# Redesigning a nanobody against toxin ParE1/3/4

The target is toxin ParE1/3/4: MTRLTVSAEAQVDLDGIAEYIARDNLAAAEQFVDKLAGMFDRLCEGPGIGSPRDDLMPGLRGRAFGSYIIYYLARHEVLEIVRVIHGARDQAKIFGALPNPSD

The starting binder is a nanobody, numbered sequentially along its chain: QVQLQESGGGLVQPGGSLRLSCAASGDIDSFFLIGWYRQSPGKQRELVATIFRGGKEIHVYSVKGRFTISRENAKNAWYLQMNSLKPEDTGVYYCHAFRYTFEISWGQGTQVTVSS

Modelled complex:
């Protein structure tokens, strides 16, 4: 059984996204949370449904989710949500500060 | 697993007030969100109020201006202050919480009855 984990950075991402949506419509925030839970389940069941993003981080995969991209790592029986970021943001800049990217 | 226990339900006349409490067995600052649902007879369970971890903002869905949610992290507890109660507020009230993995914790429910 694949275990789901969510990085500290992704938790902060989710906090900001939920706050942003809830400003406009609290019901929309609830709906977003429900759909995101379903997507995380699908990623655990089949991590290959996202696209490879080794250009950002070795082993990274990305899956579009509305206006956002879910970035994750699929490892031995663990799926780690690394980031959840708006697709319009500069992805390379966000990941460019990662430790030892060329080690 | 974190256990949630509601208290504060009961019978009250229209226009009255009740304060519901939810006590958690673990650190509530680790939840993505915490809140309250209710279920009236013959209806689907509906969200009443929630607080996301990222802020202290209070979200009150279907009960505008009458209910207030709050939290006390130090006591691992959150509350629903219900004012100006109406018969349509009658139902079983559940506290709930989500972890960032979307594992859901539910309380057992507490009955609120608003009747003249």
């Amino acid at each position: 059984m694949t275990r789901l984990t969510v990085s500290a950075e992704a938790q902060v991402d989710l906090d900001g996204i939920a706050e942003y949506i809830a400003r406009d419509n609290l019901a929309a925030a609830e709906q977003f949370v429900d759909k995101l839970a379903g997507m995380f389940d699908r990623l655990c069941e089949g991590p290959g449904i996202g696209s490879p993003r080794d250009d950002l981080m070795p082993g990274l995969r990305g899956r579009a989710f509305g206006s956002y991209i879910i970035y994750y790592l699929a490892r031995h029986e663990v799926l780690e949500i690394v980031r959840v970021i708006h697709g319009a943001r500069d992805q390379a800049k966000i990941f460019g500060a990662l430790p030892n990217p060329s080690d | 697993q974190v256990q949630l226990q509601e208290s504060g339900g009961g019978l009250v006349q229209p226009g009255g007030s009740l304060r519901l409490s939810c006590a958690a067995s673990g650190d509530i600052d680790s939840f993505f969100l915490i809140g309250w649902y209710r279920q009236s007879p013959g209806k689907q369970r509906e969200l009443v109020a929630t607080i996301f971890r990222g802020g202290k903002e209070i979200h009150v869905y279907s009960v505008k201006g009458r209910f207030t949610i709050s939290r006390e992290n130090a006591k691992n507890a959150w509350y629903l202050q219900m004012n100006s109660l109406k018969p349509e507020d009658t139902g079983v009230y559940y506290c709930h919480a989500f972890r960032y993995t979307f594992e859901i914790s539910w309380g057992q429910g507490t009955q609120v009855t608003v009747s003249s």

All structures and binding outcomes here come from computed models of the complex, and none is measured.

## Variant 1: E57V and I104R

Given E57V and I104R, the binder is predicted to bind the target better. In its CDR3 loop, I104 makes no lasting contact, whereas R104 forms salt bridges with target E30 and D34. Binder Y37, I58 and F102 also gain packing. Position 57 has no stable contact before or after, so placing a positive charge beside these acidic residues is the likelier cause, though neither swap is tested alone. Both are carried forward.

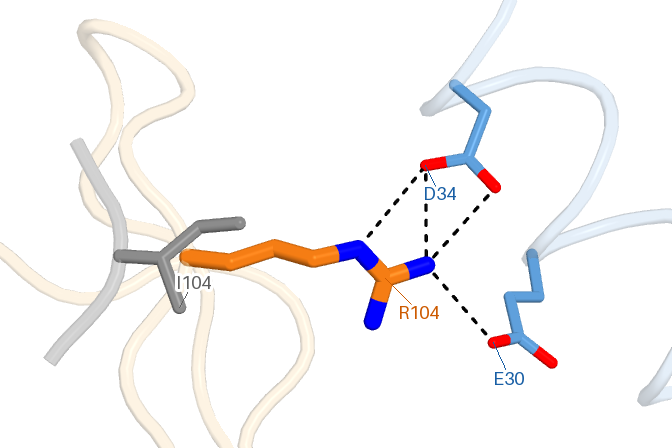
I104R beside target E30 and D34, with the old side chain in gray, the new one in orange and target residues in blue. Dashes in these pictures mark polar contacts in a single prediction; the discussion ignores those that don't recur across predictions.

## Variant 2: L33Y and Y100Q

With L33Y and Y100Q, the binder's predicted hold is far weaker. In the best design so far, L33 rests against target V33, while Y100 lies on target Q11 and D15 and hydrogen-bonds to D15. The variant cannot be placed reliably, so its contacts are unknown. Crowding at position 33 and loss of the ring at 100 are both plausible causes.

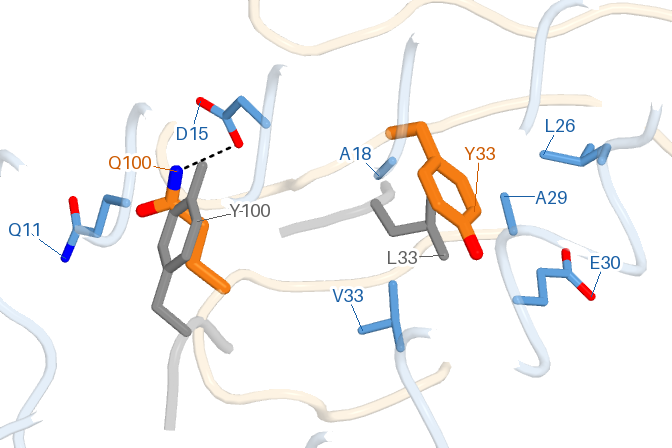
Y100Q and L33Y, with target residues including Q11, D15, E30 and V33.

## Variant 3: R53K and Y100N

Against the best design so far, the R53K and Y100N variant is predicted to bind far more weakly. Binder R53 forms a salt bridge with target D15 and a hydrogen bond with Q11, the same residues Y100 covers. No trustworthy arrangement emerges for the variant. Lysine keeps the charge and asparagine can hydrogen-bond, so reach and shape may also matter at this patch.

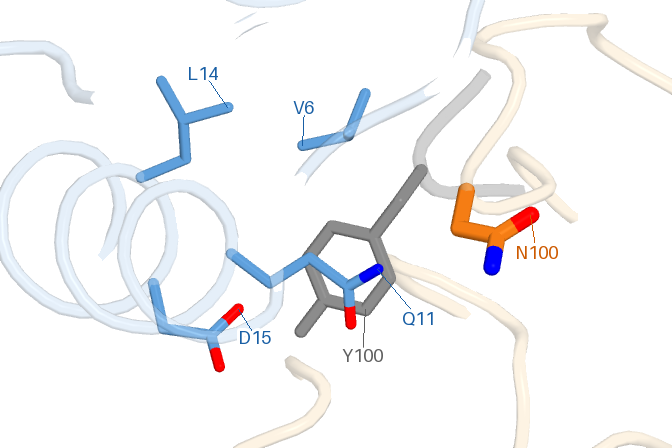
Y100N with target V6, Q11, L14 and D15.

## Variant 4: F98L and T101Y

According to the prediction, F98L and T101Y make the binder much worse at holding the target. Beforehand, F98 sits against target V33 and T101 against target L4. Afterward, the complex is too uncertain to read. Tyrosine may be too bulky for the space threonine occupies, but its effect cannot be separated from that of F98L.

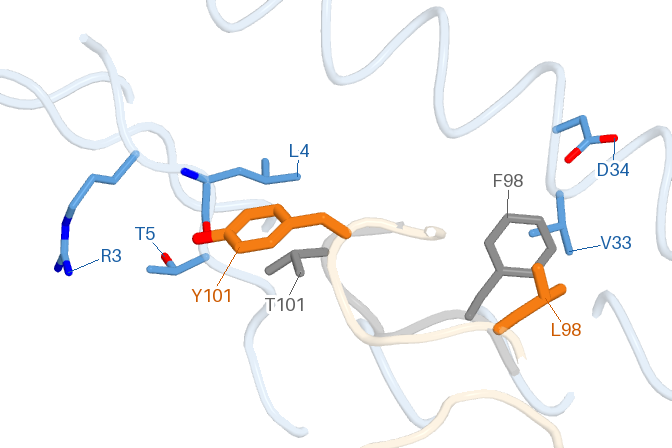
T101Y and F98L with target R3, L4, T5, V33 and D34.

## Variant 5: G54S and F102L

For G54S and F102L, the model expects binding to rise sharply. Binder F102 spreads across target L14, V33, L36, A37 and F40, while L102 keeps only L36, A37 and F40. S54 grazes target E19, where glycine has no lasting contact.

Touching more residues is not always better. Leucine may fit this hydrophobic patch more comfortably, and serine may steady the CDR2 loop, but the contacts alone do not explain so large a gain. Both swaps are carried forward.

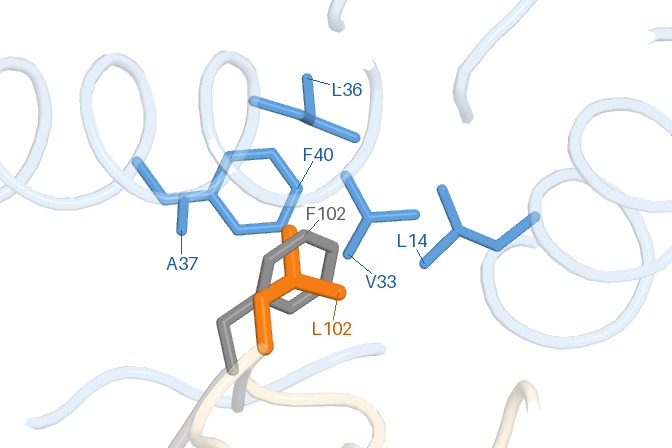
F102L among target L14, V33, L36, A37 and F40.

## Variant 6: T50A and F98P

For T50A with F98P, the computed verdict is strongly unfavorable. Alanine loses the contact T50 makes with target L26, and proline only skims target V33. Binder F32 also loses target L14, and Y100 shifts from target Q11 to L14. Proline restricts the backbone, so it may disturb how CDR3 presents its other side chains.

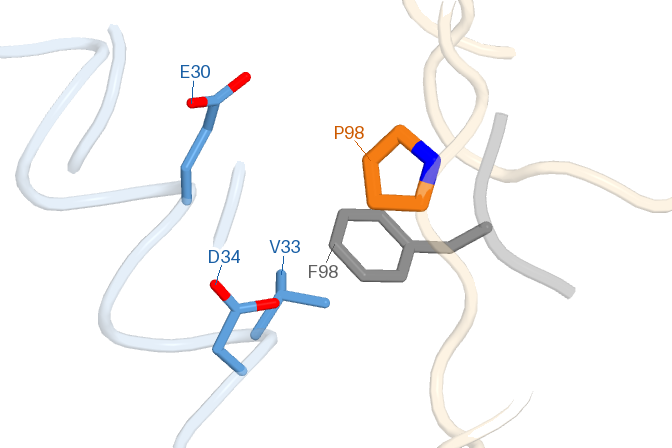
F98P near target E30, V33 and D34.

## Variant 7: F32Y and R53K

If the binder is given F32Y and R53K, it is expected to bind far worse. Y32 keeps the ring's contacts with target L14, A18 and V33 and adds a hydrogen bond to the L14 backbone. K53, however, hardly reaches target D15, losing both the salt bridge and the hydrogen bond to Q11. That loss seems the likelier cause, although burying a hydroxyl at position 32 could also be costly.

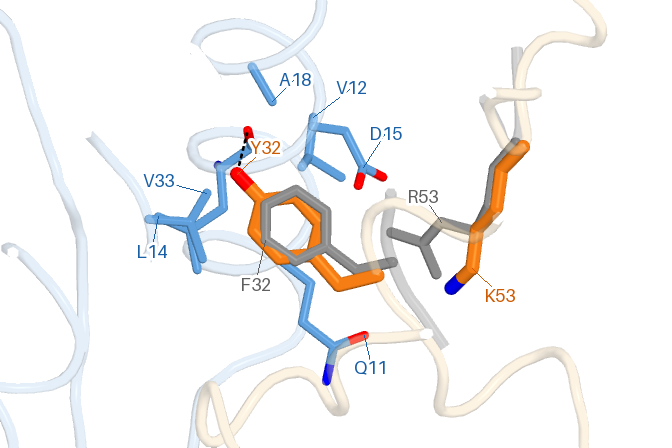
F32Y and R53K, with target residues including Q11, L14, D15, A18 and V33.

## Variant 8: L33A and F52P

In the L33A and F52P variant, the modelled hold is much weaker. Binder L33 now meets the target only lightly, so alanine gives up little direct contact. F52 covers target A18 and E19, and proline engages neither. Its neighbors R53, K56 and I58 lose contacts too, suggesting a disturbance along CDR2.

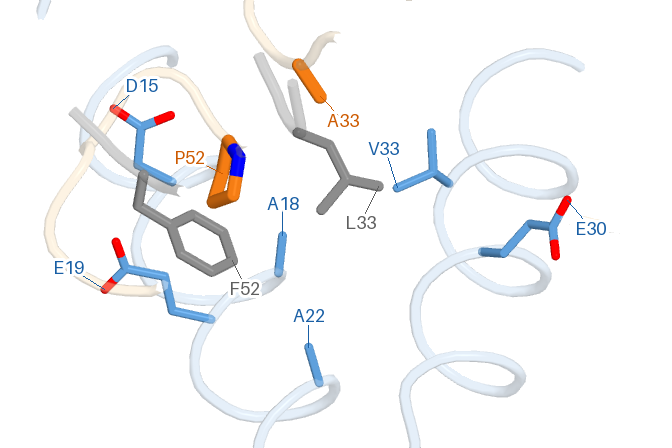
F52P and L33A, with target residues including A18, E19, A22 and V33.

## Variant 9: S54D and I58Y

The S54D and I58Y variant and the best design so far are predicted to bind about equally. Y58 keeps isoleucine's contacts with target A22 and R23 and extends to E19. D54, meanwhile, puts a negative charge near that same glutamate. Extra packing and repulsion may cancel, or neither may matter much. Neither swap is kept.

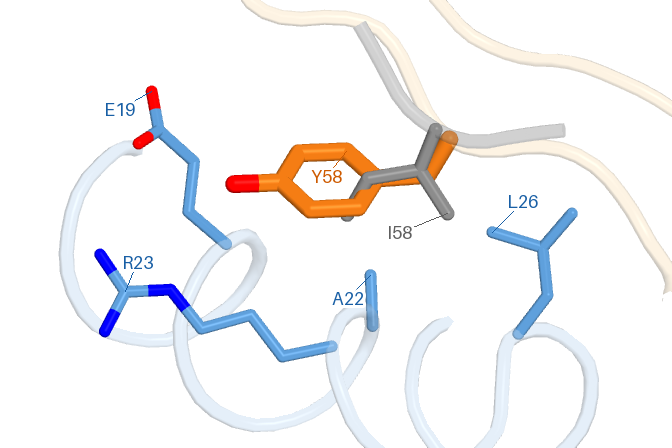
I58Y with target E19, A22, R23 and L26.

## Variant 10: L33F and T101V

The prediction has L33F and T101V making the binder worse at holding the target. F33 presses against target A29 and E30, where leucine makes only glancing contacts, and V101 meets target L4 just as threonine does. The contacts do not explain the decline. The larger ring may fit awkwardly, or threonine's hydroxyl may help shape its loop.

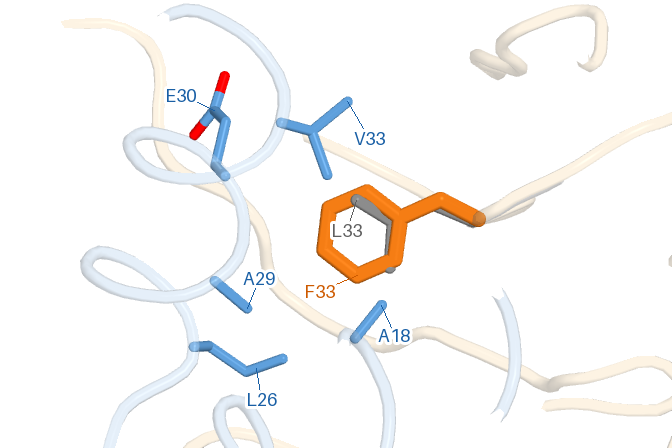
L33F with target A18, L26, A29, E30 and V33.

## Variant 11: R53F and Y100K

With R53F and Y100K, the model expects binding to fall steeply. F53 lies against target D15 and makes a backbone hydrogen bond to it, but cannot replace arginine's salt bridge. K100 keeps target Q11 while losing tyrosine's packing and hydrogen bond with D15. Moving the positive charge to another loop apparently fails to restore the pairing with this aspartate.

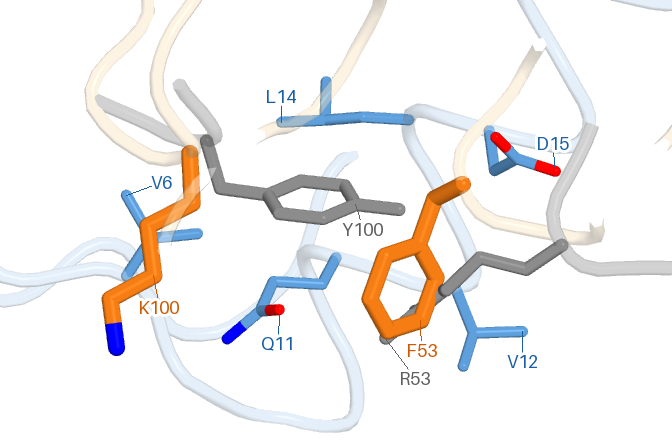
Y100K and R53F with target V6, Q11, V12, L14 and D15.

## Variant 12: F32M and E103R

Looking at F32M and E103R, the predicted verdict is very unfavorable. Binder F32 spans target L14, A18 and V33, whereas methionine retains only L14. The salt bridge from binder R53 to target D15 also disappears. Position 103 has no lasting contact in either form, which points toward the lost ring, although the charge reversal could act indirectly.

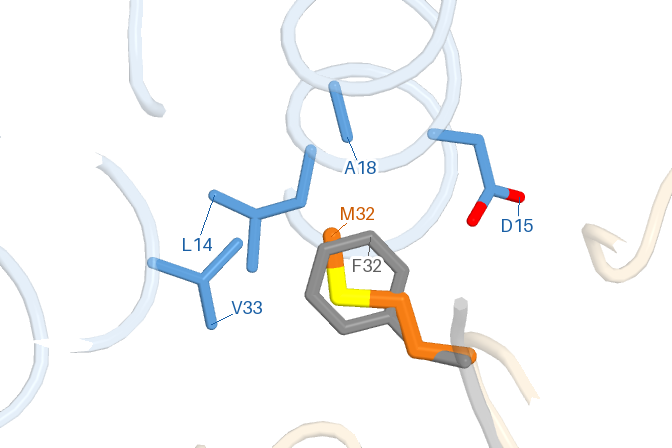
F32M with target L14, D15, A18 and V33.

## Variant 13: R53P and K56Y

Given R53P and K56Y, the binder is predicted to bind worse. Proline still touches target D15 but gives up the salt bridge and the hydrogen bond to Q11. Y56 lies along target E19 and R23, removing the positive charge that K56 holds near R23. Any relief from that repulsion seems too small to offset the lost arginine.

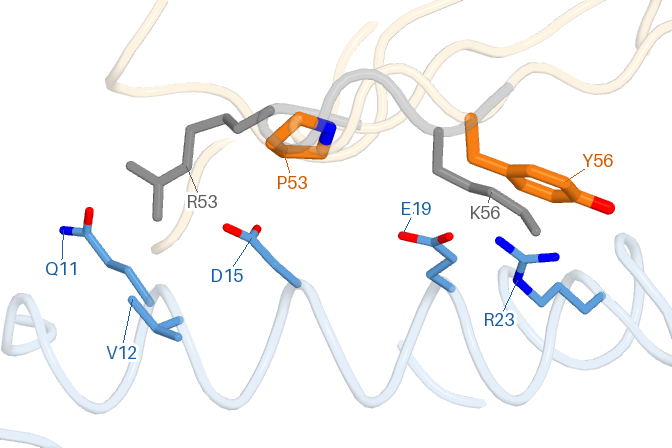
K56Y and R53P with target Q11, V12, D15, E19 and R23.

## Variant 14: F32G and K56P

In the F32G and K56P variant, the computed hold is far weaker. With no side chain, G32 abandons target L14, A18 and V33 and only brushes D15. P56 keeps contact with target E19, but binder T50, I58 and T101 lose packing. The vacated hydrophobic patch is a likely cause, and both swaps could also alter loop shape.

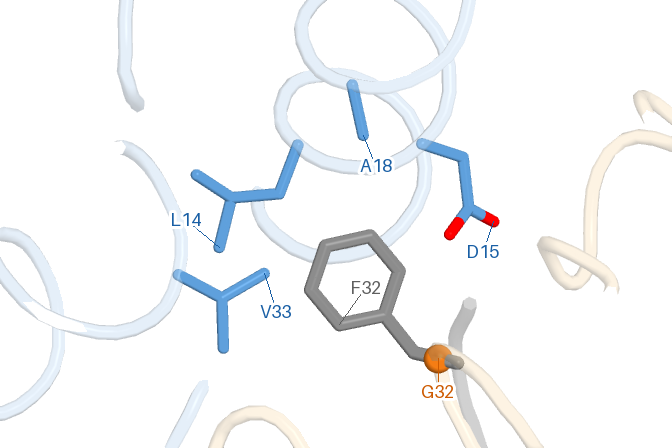
F32G with target L14, D15, A18 and V33.

## Variant 15: I58A and F98V

Compared with the best design so far, the I58A and F98V variant is predicted to bind more tightly. Both side chains shrink: position 58 goes from resting on target A22 and R23 to skimming A22 and L26, and position 98 keeps only a light touch on target V33.

The gains appear elsewhere. Binder K56 now forms a salt bridge with target E19, F52 reaches target A22, and L47 meets target E30, although R104 lets go of E30. The smaller residues may let the binder settle differently. Both swaps are carried forward.

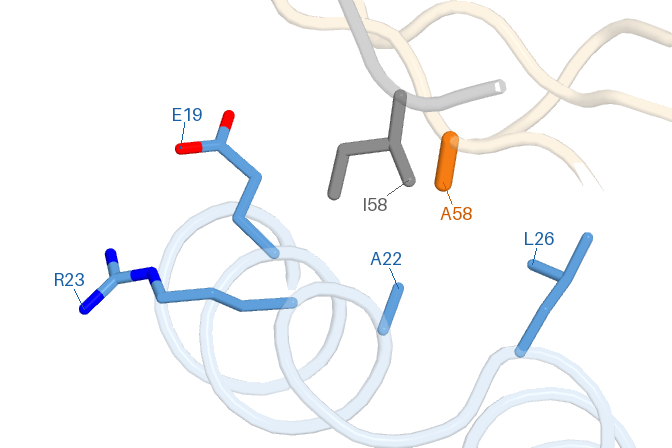
I58A with target E19, A22, R23 and L26.

## Variant 16: Y100M and L102D

According to the prediction, Y100M and L102D leave the binder much worse at holding the target. D102 loses leucine's contacts with target L36, A37 and F40. M100 moves onto that patch, leaving tyrosine's site at target V6, Q11 and D15. Burying a charge is costly, so the loop probably rearranges to keep aspartate off the hydrophobic surface.

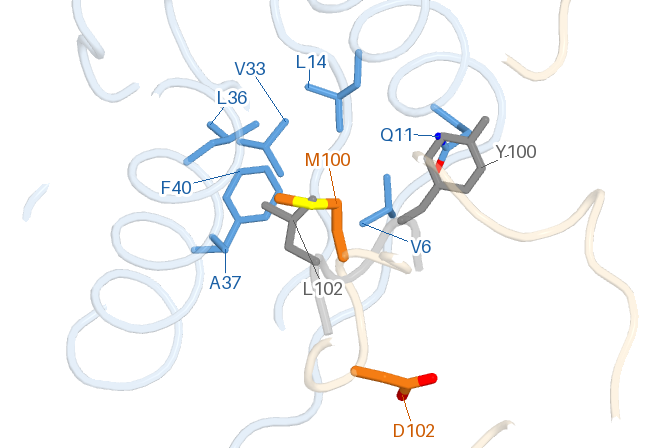
Y100M and L102D, with target residues including V6, Q11, L36, A37 and F40.

## Variant 17: K56V and V98K

For K56V and V98K, the model expects binding to fall. V56 still touches target E19 but cannot form lysine's salt bridge. K98 sits more firmly against target V33 than valine does and gains a salt bridge with D34. The trade may be unequal because binder R104 already pairs with D34, whereas E19 loses its charged partner.

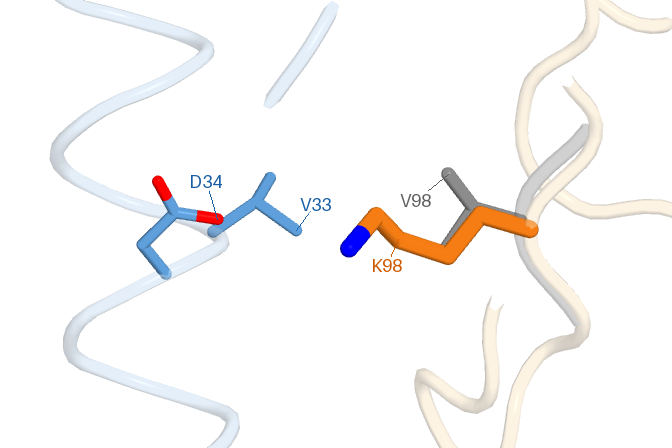
V98K beside target V33 and D34.

## Variant 18: Y100L and L102F

For Y100L with L102F, the modelled verdict is strongly unfavorable. L100 keeps target V6 and Q11 but loses the packing and hydrogen bond with D15. Restoring F102 adds target V33 to the contacts at L36, A37 and F40. Either swap could be responsible, since one removes a polar anchor and the other undoes part of variant 5.

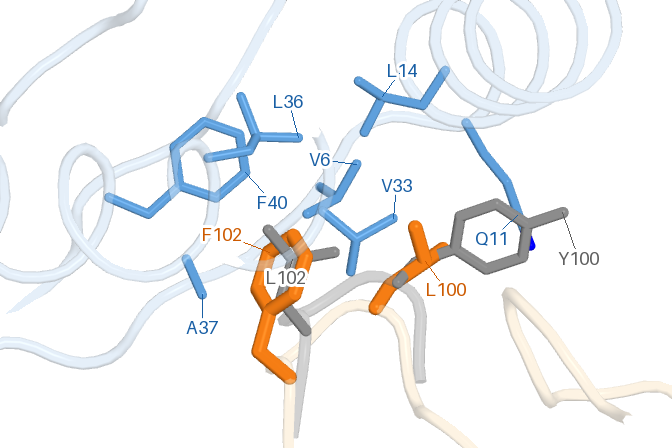
L102F and Y100L, with target residues including V6, Q11, V33, L36 and F40.

## The final design

The best design overall is variant 15, which carries G54S, E57V, I58A, F98V, F102L and I104R. It is predicted to bind far better than the start, and its interface is modelled with confidence.

Its sequence is: QVQLQESGGGLVQPGGSLRLSCAASGDIDSFFLIGWYRQSPGKQRELVATIFRSGKVAHVYSVKGRFTISRENAKNAWYLQMNSLKPEDTGVYYCHAVRYTLERSWGQGTQVTVSS

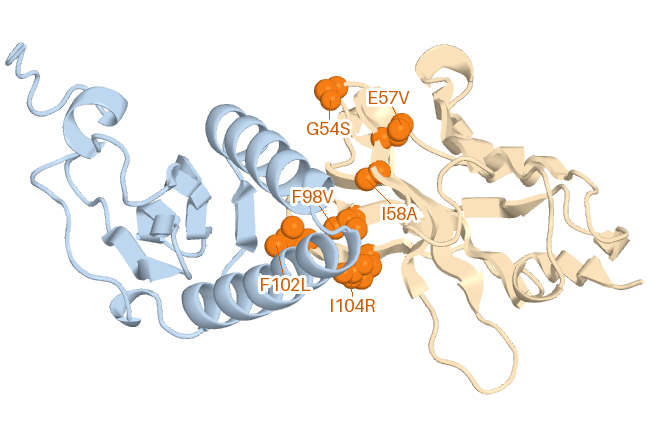
The whole final complex, with the target in pale blue, the binder in pale orange and side chains that differ from the start as orange spheres.

## What this target wants from a binder

The predictions favor hydrophobic side chains of the right shape on the target's helices. Binder F32 spans target L14, A18 and V33, F52 covers target A18, E19 and A22, and L102 fits target L36, A37 and F40. The small T101 rests on target L4 in a strand.

They also favor partners for the target's acidic residues. Target D15 takes a salt bridge from R53 and a hydrogen bond from Y100, and every variant replacing either fares worse. Target E19 pairs with binder K56 and S54, target D34 with R104, and target E30 with Y37. Binder positions 58 and 98 can be small.

The models disfavor variants with proline in the contact loops, aspartate at 102, aromatic rings at 33, or replacements for F32, R53 and Y100, even similar ones. Because the swaps come in pairs, these single-position preferences remain inferences.